Researcher: The target is an EF-hand domain-containing protein from Malvales, possibly just one domain of it. The site spans helices and the acidic loops beside them. The binder is an antibody Fv, numbered sequentially along each chain.

Target: MTIKSCPVQPQAWSKQQLRKLFLDCDGDGDGLLTKEEIKKAFRNLGAVIPGYRAWEGLKRADANKDGCVSHDELDALIDYADKLQYTSGTNY

Starting design: VH: QVQLRESGPGLVKPSQTLSLTCTVSGDSVTSKGSIWNWIRQRPGRGLEWIGYIFRRGKASYNPSLRSRIAISLETAKNQLSLRLSSVSAADTAIYYCARLETLHGEVFVYDYFQFWGQGTLVTVSS VL: DIQMTQSPSSLSASVGDRVTITCRASHNIENTLNWYQQKPGKAPKLLIYAASRLQSGVPSRFSGSGSRTDFTLTISSLQPEDFAAYYCQQFYKWPRTFGQGTRLEIK

Predicted starting complex, target first:
């Protein structure tokens, strides 16, 4: 897309907003989030090192270790992203 | 329009495995973004989500039942199945299959169970 | 898991009455709350999603409100076809959980 990426806000995101941000990055709409899609989501959130955040998030969320995050595994990824808003200072 | 129909034995003995099939018509179980669920309704206890399977065969289960559940797709027959092992009287319920619908709004993503089968009663009794 | 508690468990009402059913979540679930109607022998039918959004084809006498932990389903003027069980269901996280139900009976 153009532009501009997904909207990025400087204030804390609600879990519903985080969920939408991640699901909007599901590029082929297949219902699973790959590492690259999670990296894009963290980039849109303003992460300093999106690849590290995607690796760490995937490690926490991918319970069956198939390299993708499914609908229910997304809860853990959202919890990780939410927690970062309050523990990592101002950045992801 | 998507229609779902559950089938299987109405009576299962304790300690055996309950096996149910959900036949889908009007859409494919492999259609993009589809998430197929089993939900049961036990007497006096209301509705309980059992688990889901998504179009590529990845399944997830309610932690309370996880050790006893297997959900799979039978794509050639356009069906999904539920196996629940080691049943007891507490597993007596009406079992439904349902498709989760996801609505991508401008601000949020919503989901809900829009399409349900008619339900099938399974009684666990000696 | 998020517990959903409905009240009342049952109520009797007359055609034309205004009926209110409440649902309370054990955790803040924002507005991630759906309402379903279930008639005897039938599967549940979605009425309201996201706390207050009316599903297509549902009569406007049904409305929903609330956020965070406290939610309300209101039927403004009860009709004969509204006698059914009603369930709330959260979609904040998995496992999805339902309230225990409210049975609405004709007086």
């Amino acid at each position: 897309m153009t532009i501009k990426s997904c909207p990025v806000q400087p204030q804390a995101w609600s879990k519903q907003q985080l969920r939408k941000l991640f699901l909007d990055c599901d590029g082929d709409g297949d219902g699973l989030l790959t590492k690259e899609e999670i990296k894009k989501a963290f980039r849109n959130l303003g992460a300093v090192i999106p690849g590290y955040r995607a690796w760490e998030g995937l490690k926490r969320a991918d319970a069956n270790k198939d390299g993708c995050v499914s609908h229910d595994e997304l809860d853990a990824l959202i919890d990780y992203a939410d927690k970062l808003q309050y523990t990592s200072g101002t950045n992801y | 329009q998507v229609q779902l129909r559950e089938s299987g034995p109405g009576l299962v003995k304790p300690s055996q495995t309950l096996s149910l099939t959900c036949t889908v018509s009007g859409d494919s179980v492999t259609s993009k973004g589809s998430i197929w669920n089993w939900i049961r309704q036990r007497p006096g206890r209301g509705l309980e989500w059992i688990g889901y399977i998504f179009r590529r065969g990845k399944a997830s289960y309610n932690p309370s039942l996880r050790s006893r559940i297997a959900i799979s797709l039978e794509t050639a027959k356009n069906q999904l199945s539920l196996r629940l092992s080691s049943v007891s009287a507490a597993d007596t319920a009406i079992y439904y299959c349902a498709r989760l619908e996801t609505l991508h709004g401008e601000v949020f993503v919503y989901d809900y169970f829009q399409f349900w089968g008619q339900g099938t009663l399974v009684t666990v009794s000696s | 898991d998020i517990q959903m508690t409905q009240s009342p468990s049952s109520l009797s009402a007359s055609v034309g009455d205004r009926v209110t059913i409440t649902c309370r979540a054990s955790h803040n679930i924002e507005n991630t709350l759906n309402w379903y109607q279930q008639k005897p022998g039938k599967a549940p039918k979605l009425l309201i999603y996201a706390a207050s959004r009316l599903q297509s084809g549902v009569p406007s006498r049904f409305s929903g409100s609330g956020s965070r932990t406290d939610f309300t389903l209101t039927i403004s003027s009860l009709q004969p076809e509204d006698f059914a069980a009603y369930y709330c269901q959260q979609f904040y996280k998995w496992p999805r959980t339902f309230g225990q139900g409210t049975r609405l009976e004709i007086k």

Modeller: The structures are computed, not measured, so every effect on binding is a prediction. Initially, heavy-chain CDR-H1 and CDR-H2 face the target's loops around D30 and D66, along with its H71 and D72. CDR-H3 and the light chain meet the target helix carrying Q16 and K20. Each candidate is compared with the best design so far, the reference.

Researcher: Is the candidate with heavy-chain G105->R and light-chain R96->Y a poorer binder than the reference?

Modeller: Yes, it is predicted to be poorer. The arginine only keeps glycine's backbone hydrogen bond to target K20. The tyrosine gains one to target R19, but heavy-chain K32 and K58 lose theirs to target D28 and N64, which may outweigh it.

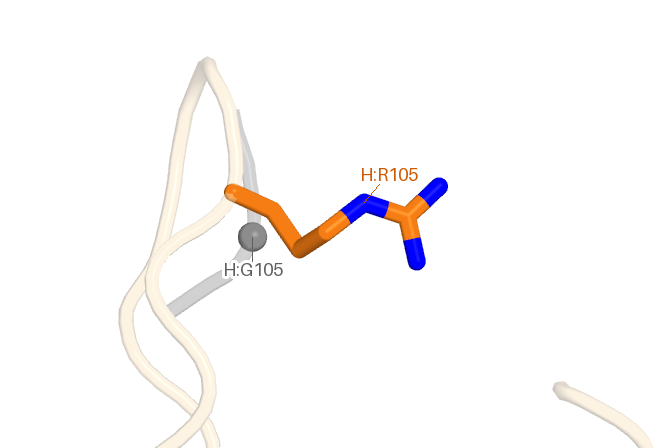
Heavy-chain G105->R has no target residue near enough to draw; close-ups show old side chains in gray, new ones in orange and target residues in blue. Here and below, any dashes link polar atoms that lie close in one sampled model; only those that persist from model to model count as bonds in the text.

Researcher: Would heavy-chain F54->V, S60->N and L100->F make the binder better?

Modeller: Probably not; it looks worse. The asparagine adds a hydrogen bond to target S70, and the new phenylalanine rests against target H71. Valine, however, keeps target L32 while losing G31, so it may fill that surface less well.

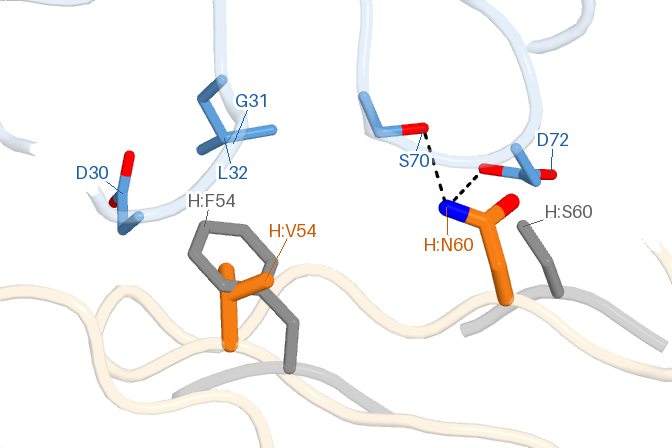
Heavy-chain F54->V and S60->N, with target D30, G31, L32, S70 and D72.

Researcher: True or false: heavy-chain T102->R, G105->S and V107->D weaken binding.

Modeller: True, it is predicted to be far weaker, with no reliable bound structure. Heavy-chain T102 and V107 only graze target H71 and K20, so the old contacts explain little.

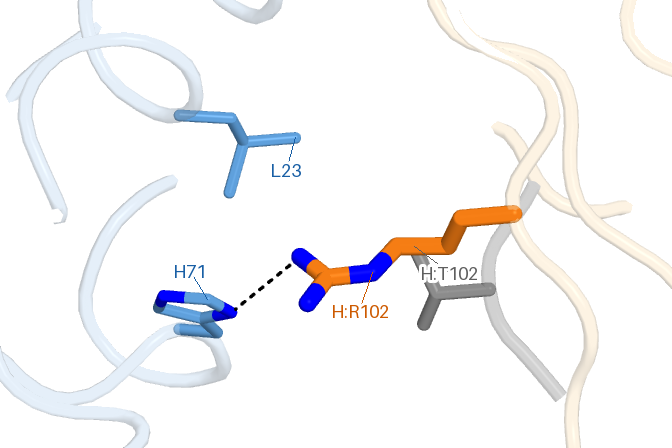
Heavy-chain T102->R, with target L23 and H71.

Researcher: Do heavy-chain G33->R and light-chain T32->A give a poorer binder?

Modeller: No, a better one in the prediction. Arginine lies against target G29, which glycine hardly reached, and its charge plausibly suits that acidic loop. Alanine draws back from target Q16, and light-chain Y92 packs there instead. Heavy-chain R56 loses its salt bridge to target D30, yet this becomes the reference.

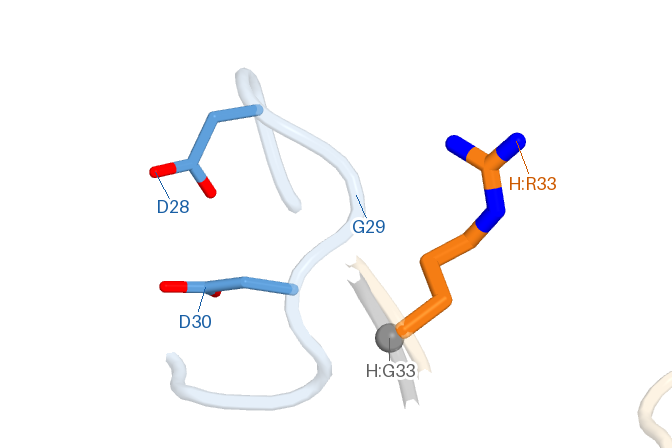
Heavy-chain G33->R, with target D28, G29 and D30.

Researcher: Would heavy-chain I35->M, R55->N, G105->S and E106->P help?

Modeller: Probably not; it looks worse. Methionine and serine preserve the contacts with target H71 and K20, and proline stays peripheral. Asparagine gives up arginine's salt bridge to target D30, a possible cost beside an acidic loop.

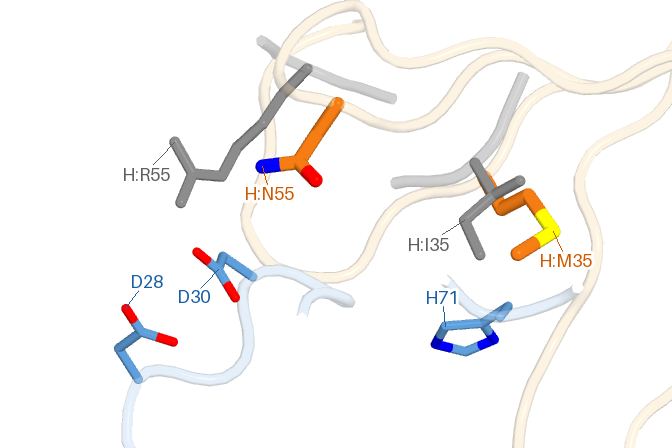
Heavy-chain R55->N and I35->M, with target D28, D30 and H71.

Researcher: True or false: heavy-chain Y52->N and R55->K weaken binding.

Modeller: True, as modelled. The tyrosine packs against target H71 and D72 and hydrogen-bonds to D72, whereas asparagine makes no lasting contact. Lysine still touches target D30, but the salt bridge passes to heavy-chain R56. Either mutation could be responsible.

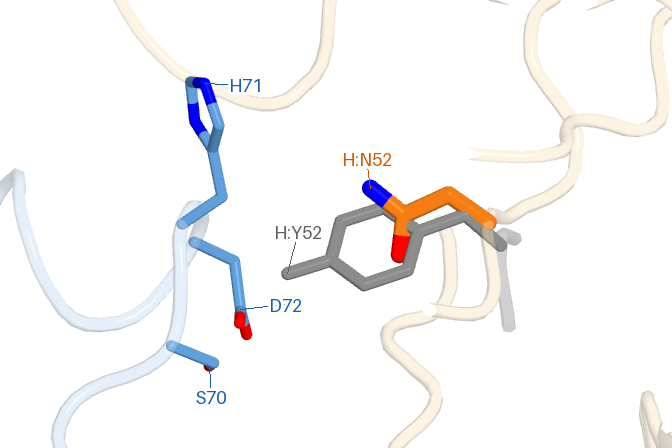
Heavy-chain Y52->N, with target S70, H71 and D72.

Researcher: Is the candidate with heavy-chain K32->R and V107->I a poorer binder?

Modeller: No, it is predicted to be about equivalent. Arginine keeps the charge and the hydrogen bond to target D28's backbone, while extending to D30. Isoleucine, like valine, only brushes target K20. The reference stands.

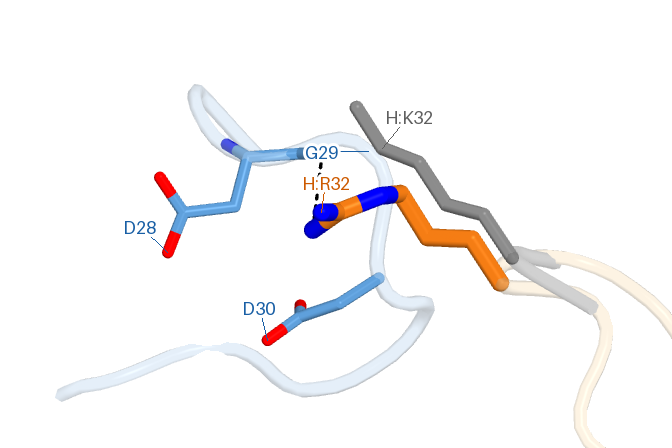
Heavy-chain K32->R, with target D28, G29 and D30.

Researcher: Would heavy-chain V107->P and F108->H, with light-chain F91->Y, improve it?

Modeller: Probably, yes, and this becomes the reference. Histidine packs against target Q16 and Q17 as phenylalanine did, with a more polar ring that may suit glutamines. Proline and tyrosine hardly reach the target, but heavy-chain E106 gains a salt bridge to target K20, perhaps because proline stiffens the loop.

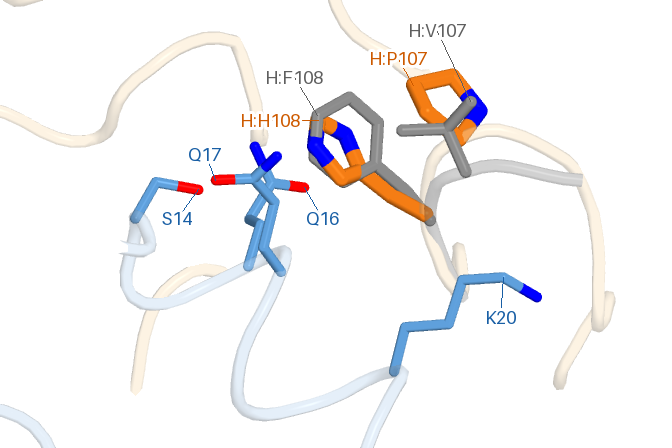
Heavy-chain F108->H and V107->P, with target S14, Q16, Q17 and K20.

Researcher: True or false: heavy-chain H108->Y with light-chain E30->Y and W94->Y weakens binding.

Modeller: True, predicted binding is far weaker, and no dependable pose emerges. Besides the histidine, this replaces a glutamate hydrogen-bonded to target S14, K15 and Q16, and a tryptophan covering target H71 and D72. Tyrosine may reproduce neither role.

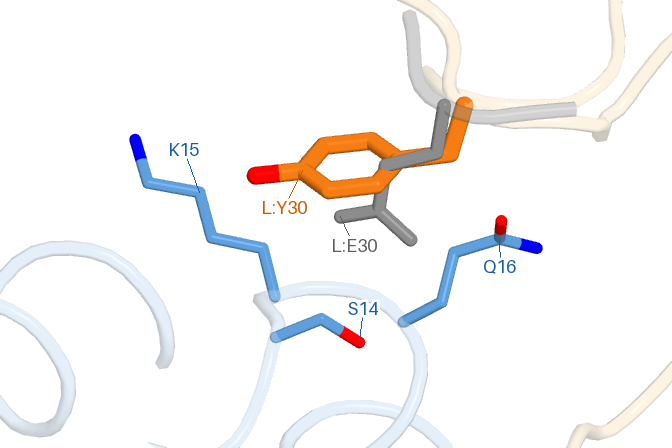
Light-chain E30->Y, with target S14, K15 and Q16.

Researcher: Do heavy-chain K58->V and G105->H with light-chain E30->D give a poorer binder?

Modeller: Yes, far poorer by prediction, with its placement uncertain. Valine cannot make lysine's salt bridges to target D66 and E73. The shorter aspartate may miss target S14 and Q16, and histidine adds bulk near target K20.

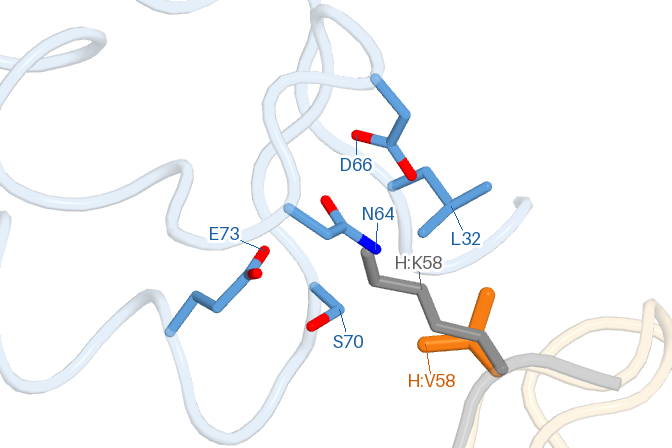
Heavy-chain K58->V overlaid on the reference pose, with target L32, N64, D66, S70 and E73.

Researcher: Would heavy-chain V109->I and D111->G with light-chain R96->Q help?

Modeller: Probably not; it looks far worse, with no trustworthy pose. Removing arginine should ease repulsion from target R19, so the reason is unclear. Isoleucine might fit poorly where valine meets target K20 and L23, or glycine might loosen CDR-H3.

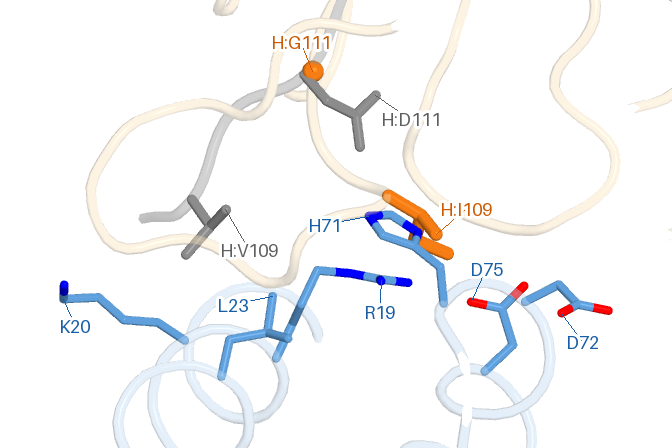
Heavy-chain V109->I and D111->G overlaid on the reference pose, with target R19, K20, L23 and H71.

Researcher: True or false: heavy-chain F54->I, S60->R and P107->T weaken binding.

Modeller: True, it is expected to be much weaker, even though arginine forms salt bridges to target D72 and E73. Isoleucine keeps target L32 but loses D30 and G31, and threonine makes only glancing contact. Heavy-chain K32 and K58 also lose hydrogen bonds, suggesting a disturbed fit.

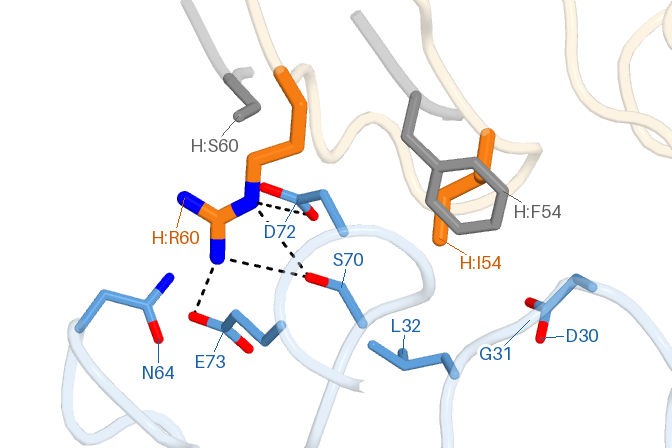
Heavy-chain S60->R and F54->I, with target G31, L32, S70, D72 and E73.

Researcher: Is the candidate with heavy-chain K58->R and light-chain A32->H a poorer binder?

Modeller: Yes, far poorer in the modelling, which finds no convincing pose. Arginine keeps the charge, but its broader tip may not fit among target N64, D66 and E73. Alternatively, histidine may crowd target Q16.

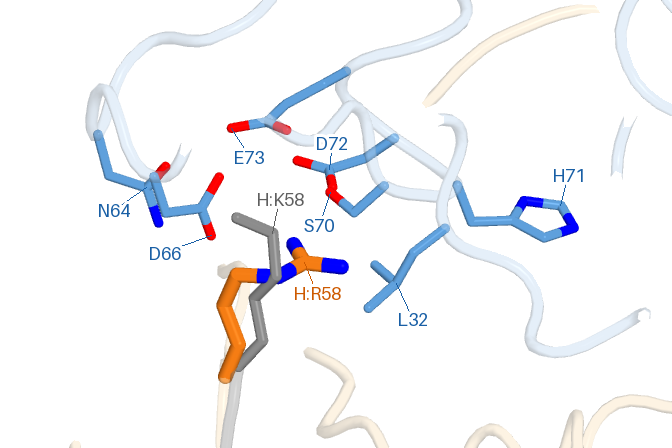
Heavy-chain K58->R overlaid on the reference pose, with target L32, N64, D66, S70 and E73.

Researcher: Would heavy-chain Y52->K and P107->N with light-chain Y91->W improve it?

Modeller: Probably not; it looks far worse, and its pose is unresolved. The ring against target H71 and D72 goes, as does the proline, while a bulkier ring arrives near target Q16. Their effects cannot be separated.

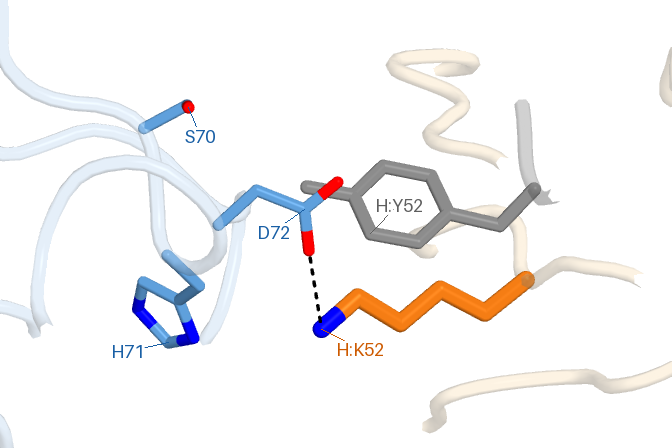
Heavy-chain Y52->K, with target S70, H71 and D72.

Researcher: True or false: heavy-chain R33->G, F54->Y and H108->F with light-chain A32->Q weaken binding.

Modeller: True, the prediction is far weaker. Tyrosine adds hydrogen bonds to the backbone of target G31 and H71, and phenylalanine and glutamine both pack against target Q16. But glycine gives up arginine's hold on target G29, and heavy-chain R55 loses target D30. A looser grip on that loop may be the cost.

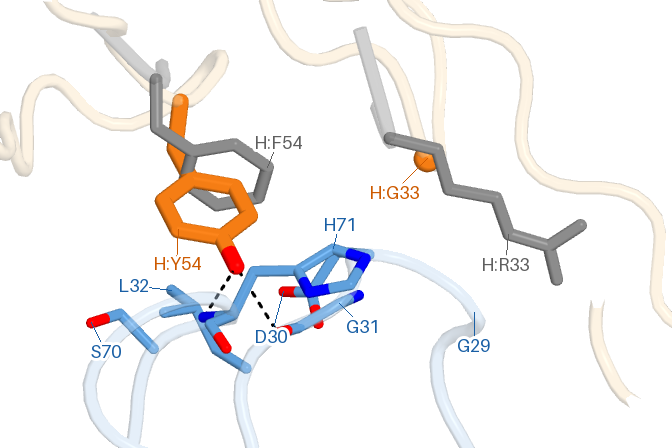
Heavy-chain F54->Y and R33->G, with target G29, D30, G31, L32, S70 and H71.

Researcher: Do heavy-chain S34->V, Y52->G, F54->L and R56->K give a poorer binder?

Modeller: No, it is predicted to be better and becomes the reference. Lysine forms salt bridges to target D28 and D30, where arginine had no stable contact, although heavy-chain R55 loses its own. Leucine covers target G31 and L32 and reaches H71, perhaps using room left by the tyrosine. Neither glycine nor valine holds the target, so the tyrosine's bonds to D72 appear dispensable in this combination.

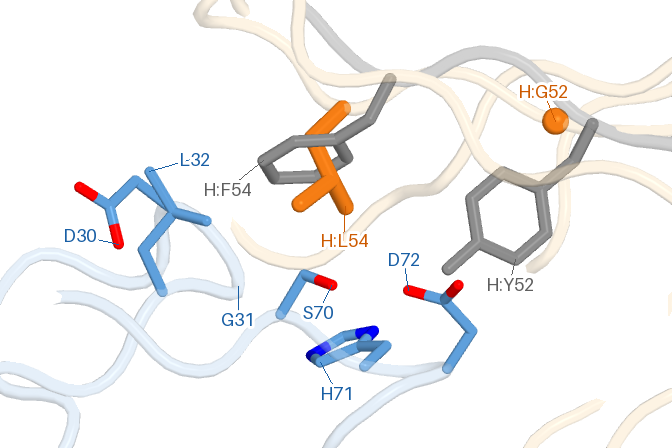
Heavy-chain F54->L and Y52->G, with target D30, G31, L32, H71 and D72.

Researcher: Would heavy-chain I35->N and P107->D make it better?

Modeller: Probably not; it looks far worse. Asparagine largely loses isoleucine's packing on target H71. Aspartate only skims target K20, and heavy-chain E106 loses its salt bridge there, possibly because the loop relaxes without proline.

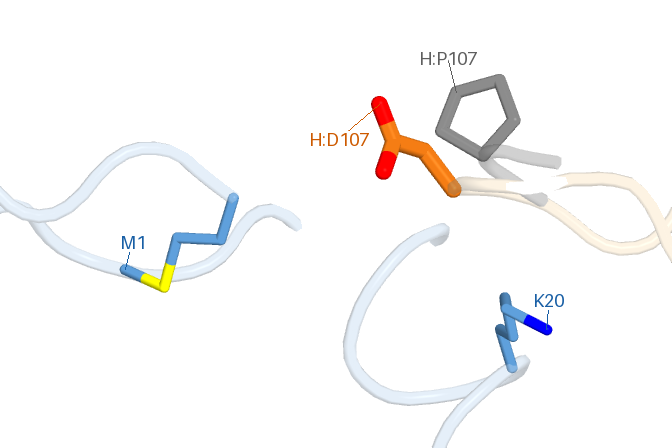
Heavy-chain P107->D, with target M1 and K20.

Researcher: Which design comes out best overall?

Modeller: The one carrying heavy-chain G33->R, S34->V, Y52->G, F54->L, R56->K, V107->P and F108->H, with light-chain T32->A and F91->Y. It is predicted to bind far better than the start, with a confidently modelled interface.

Its sequence: VH: QVQLRESGPGLVKPSQTLSLTCTVSGDSVTSKRVIWNWIRQRPGRGLEWIGGILRKGKASYNPSLRSRIAISLETAKNQLSLRLSSVSAADTAIYYCARLETLHGEPHVYDYFQFWGQGTLVTVSS VL: DIQMTQSPSSLSASVGDRVTITCRASHNIENALNWYQQKPGKAPKLLIYAASRLQSGVPSRFSGSGSRTDFTLTISSLQPEDFAAYYCQQYYKWPRTFGQGTRLEIK

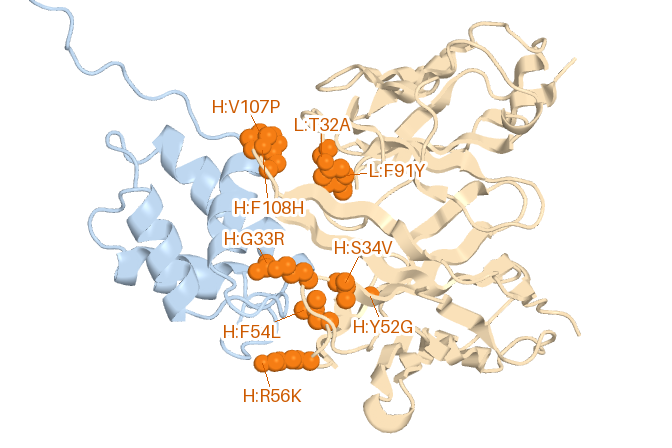
The final complex, with the target pale blue, the binder pale orange and side chains that differ from the start as orange spheres.

Researcher: What does this target want from a binder?

Modeller: The predictions favor positive side chains along its acidic loops: heavy-chain R33, R55 and K56 around target D28 to D30, and heavy-chain K58 against target D66 and E73. They favor nonpolar packing from heavy-chain I35 and L54 and light-chain W94 around target H71, and from heavy-chain V109 on target K20 and L23. The target's Q16 and K20 suit polar partners, namely light-chain E30 and heavy-chain E106 and H108, with heavy-chain P107 possibly shaping the loop.

They argue against replacing heavy-chain G105 or K58 or light-chain E30, or enlarging light-chain A32. Extra hydrogen bonds or salt bridges do not ensure a better prediction when existing contacts are lost. Since the mutations come in groups, each of these preferences remains an inference.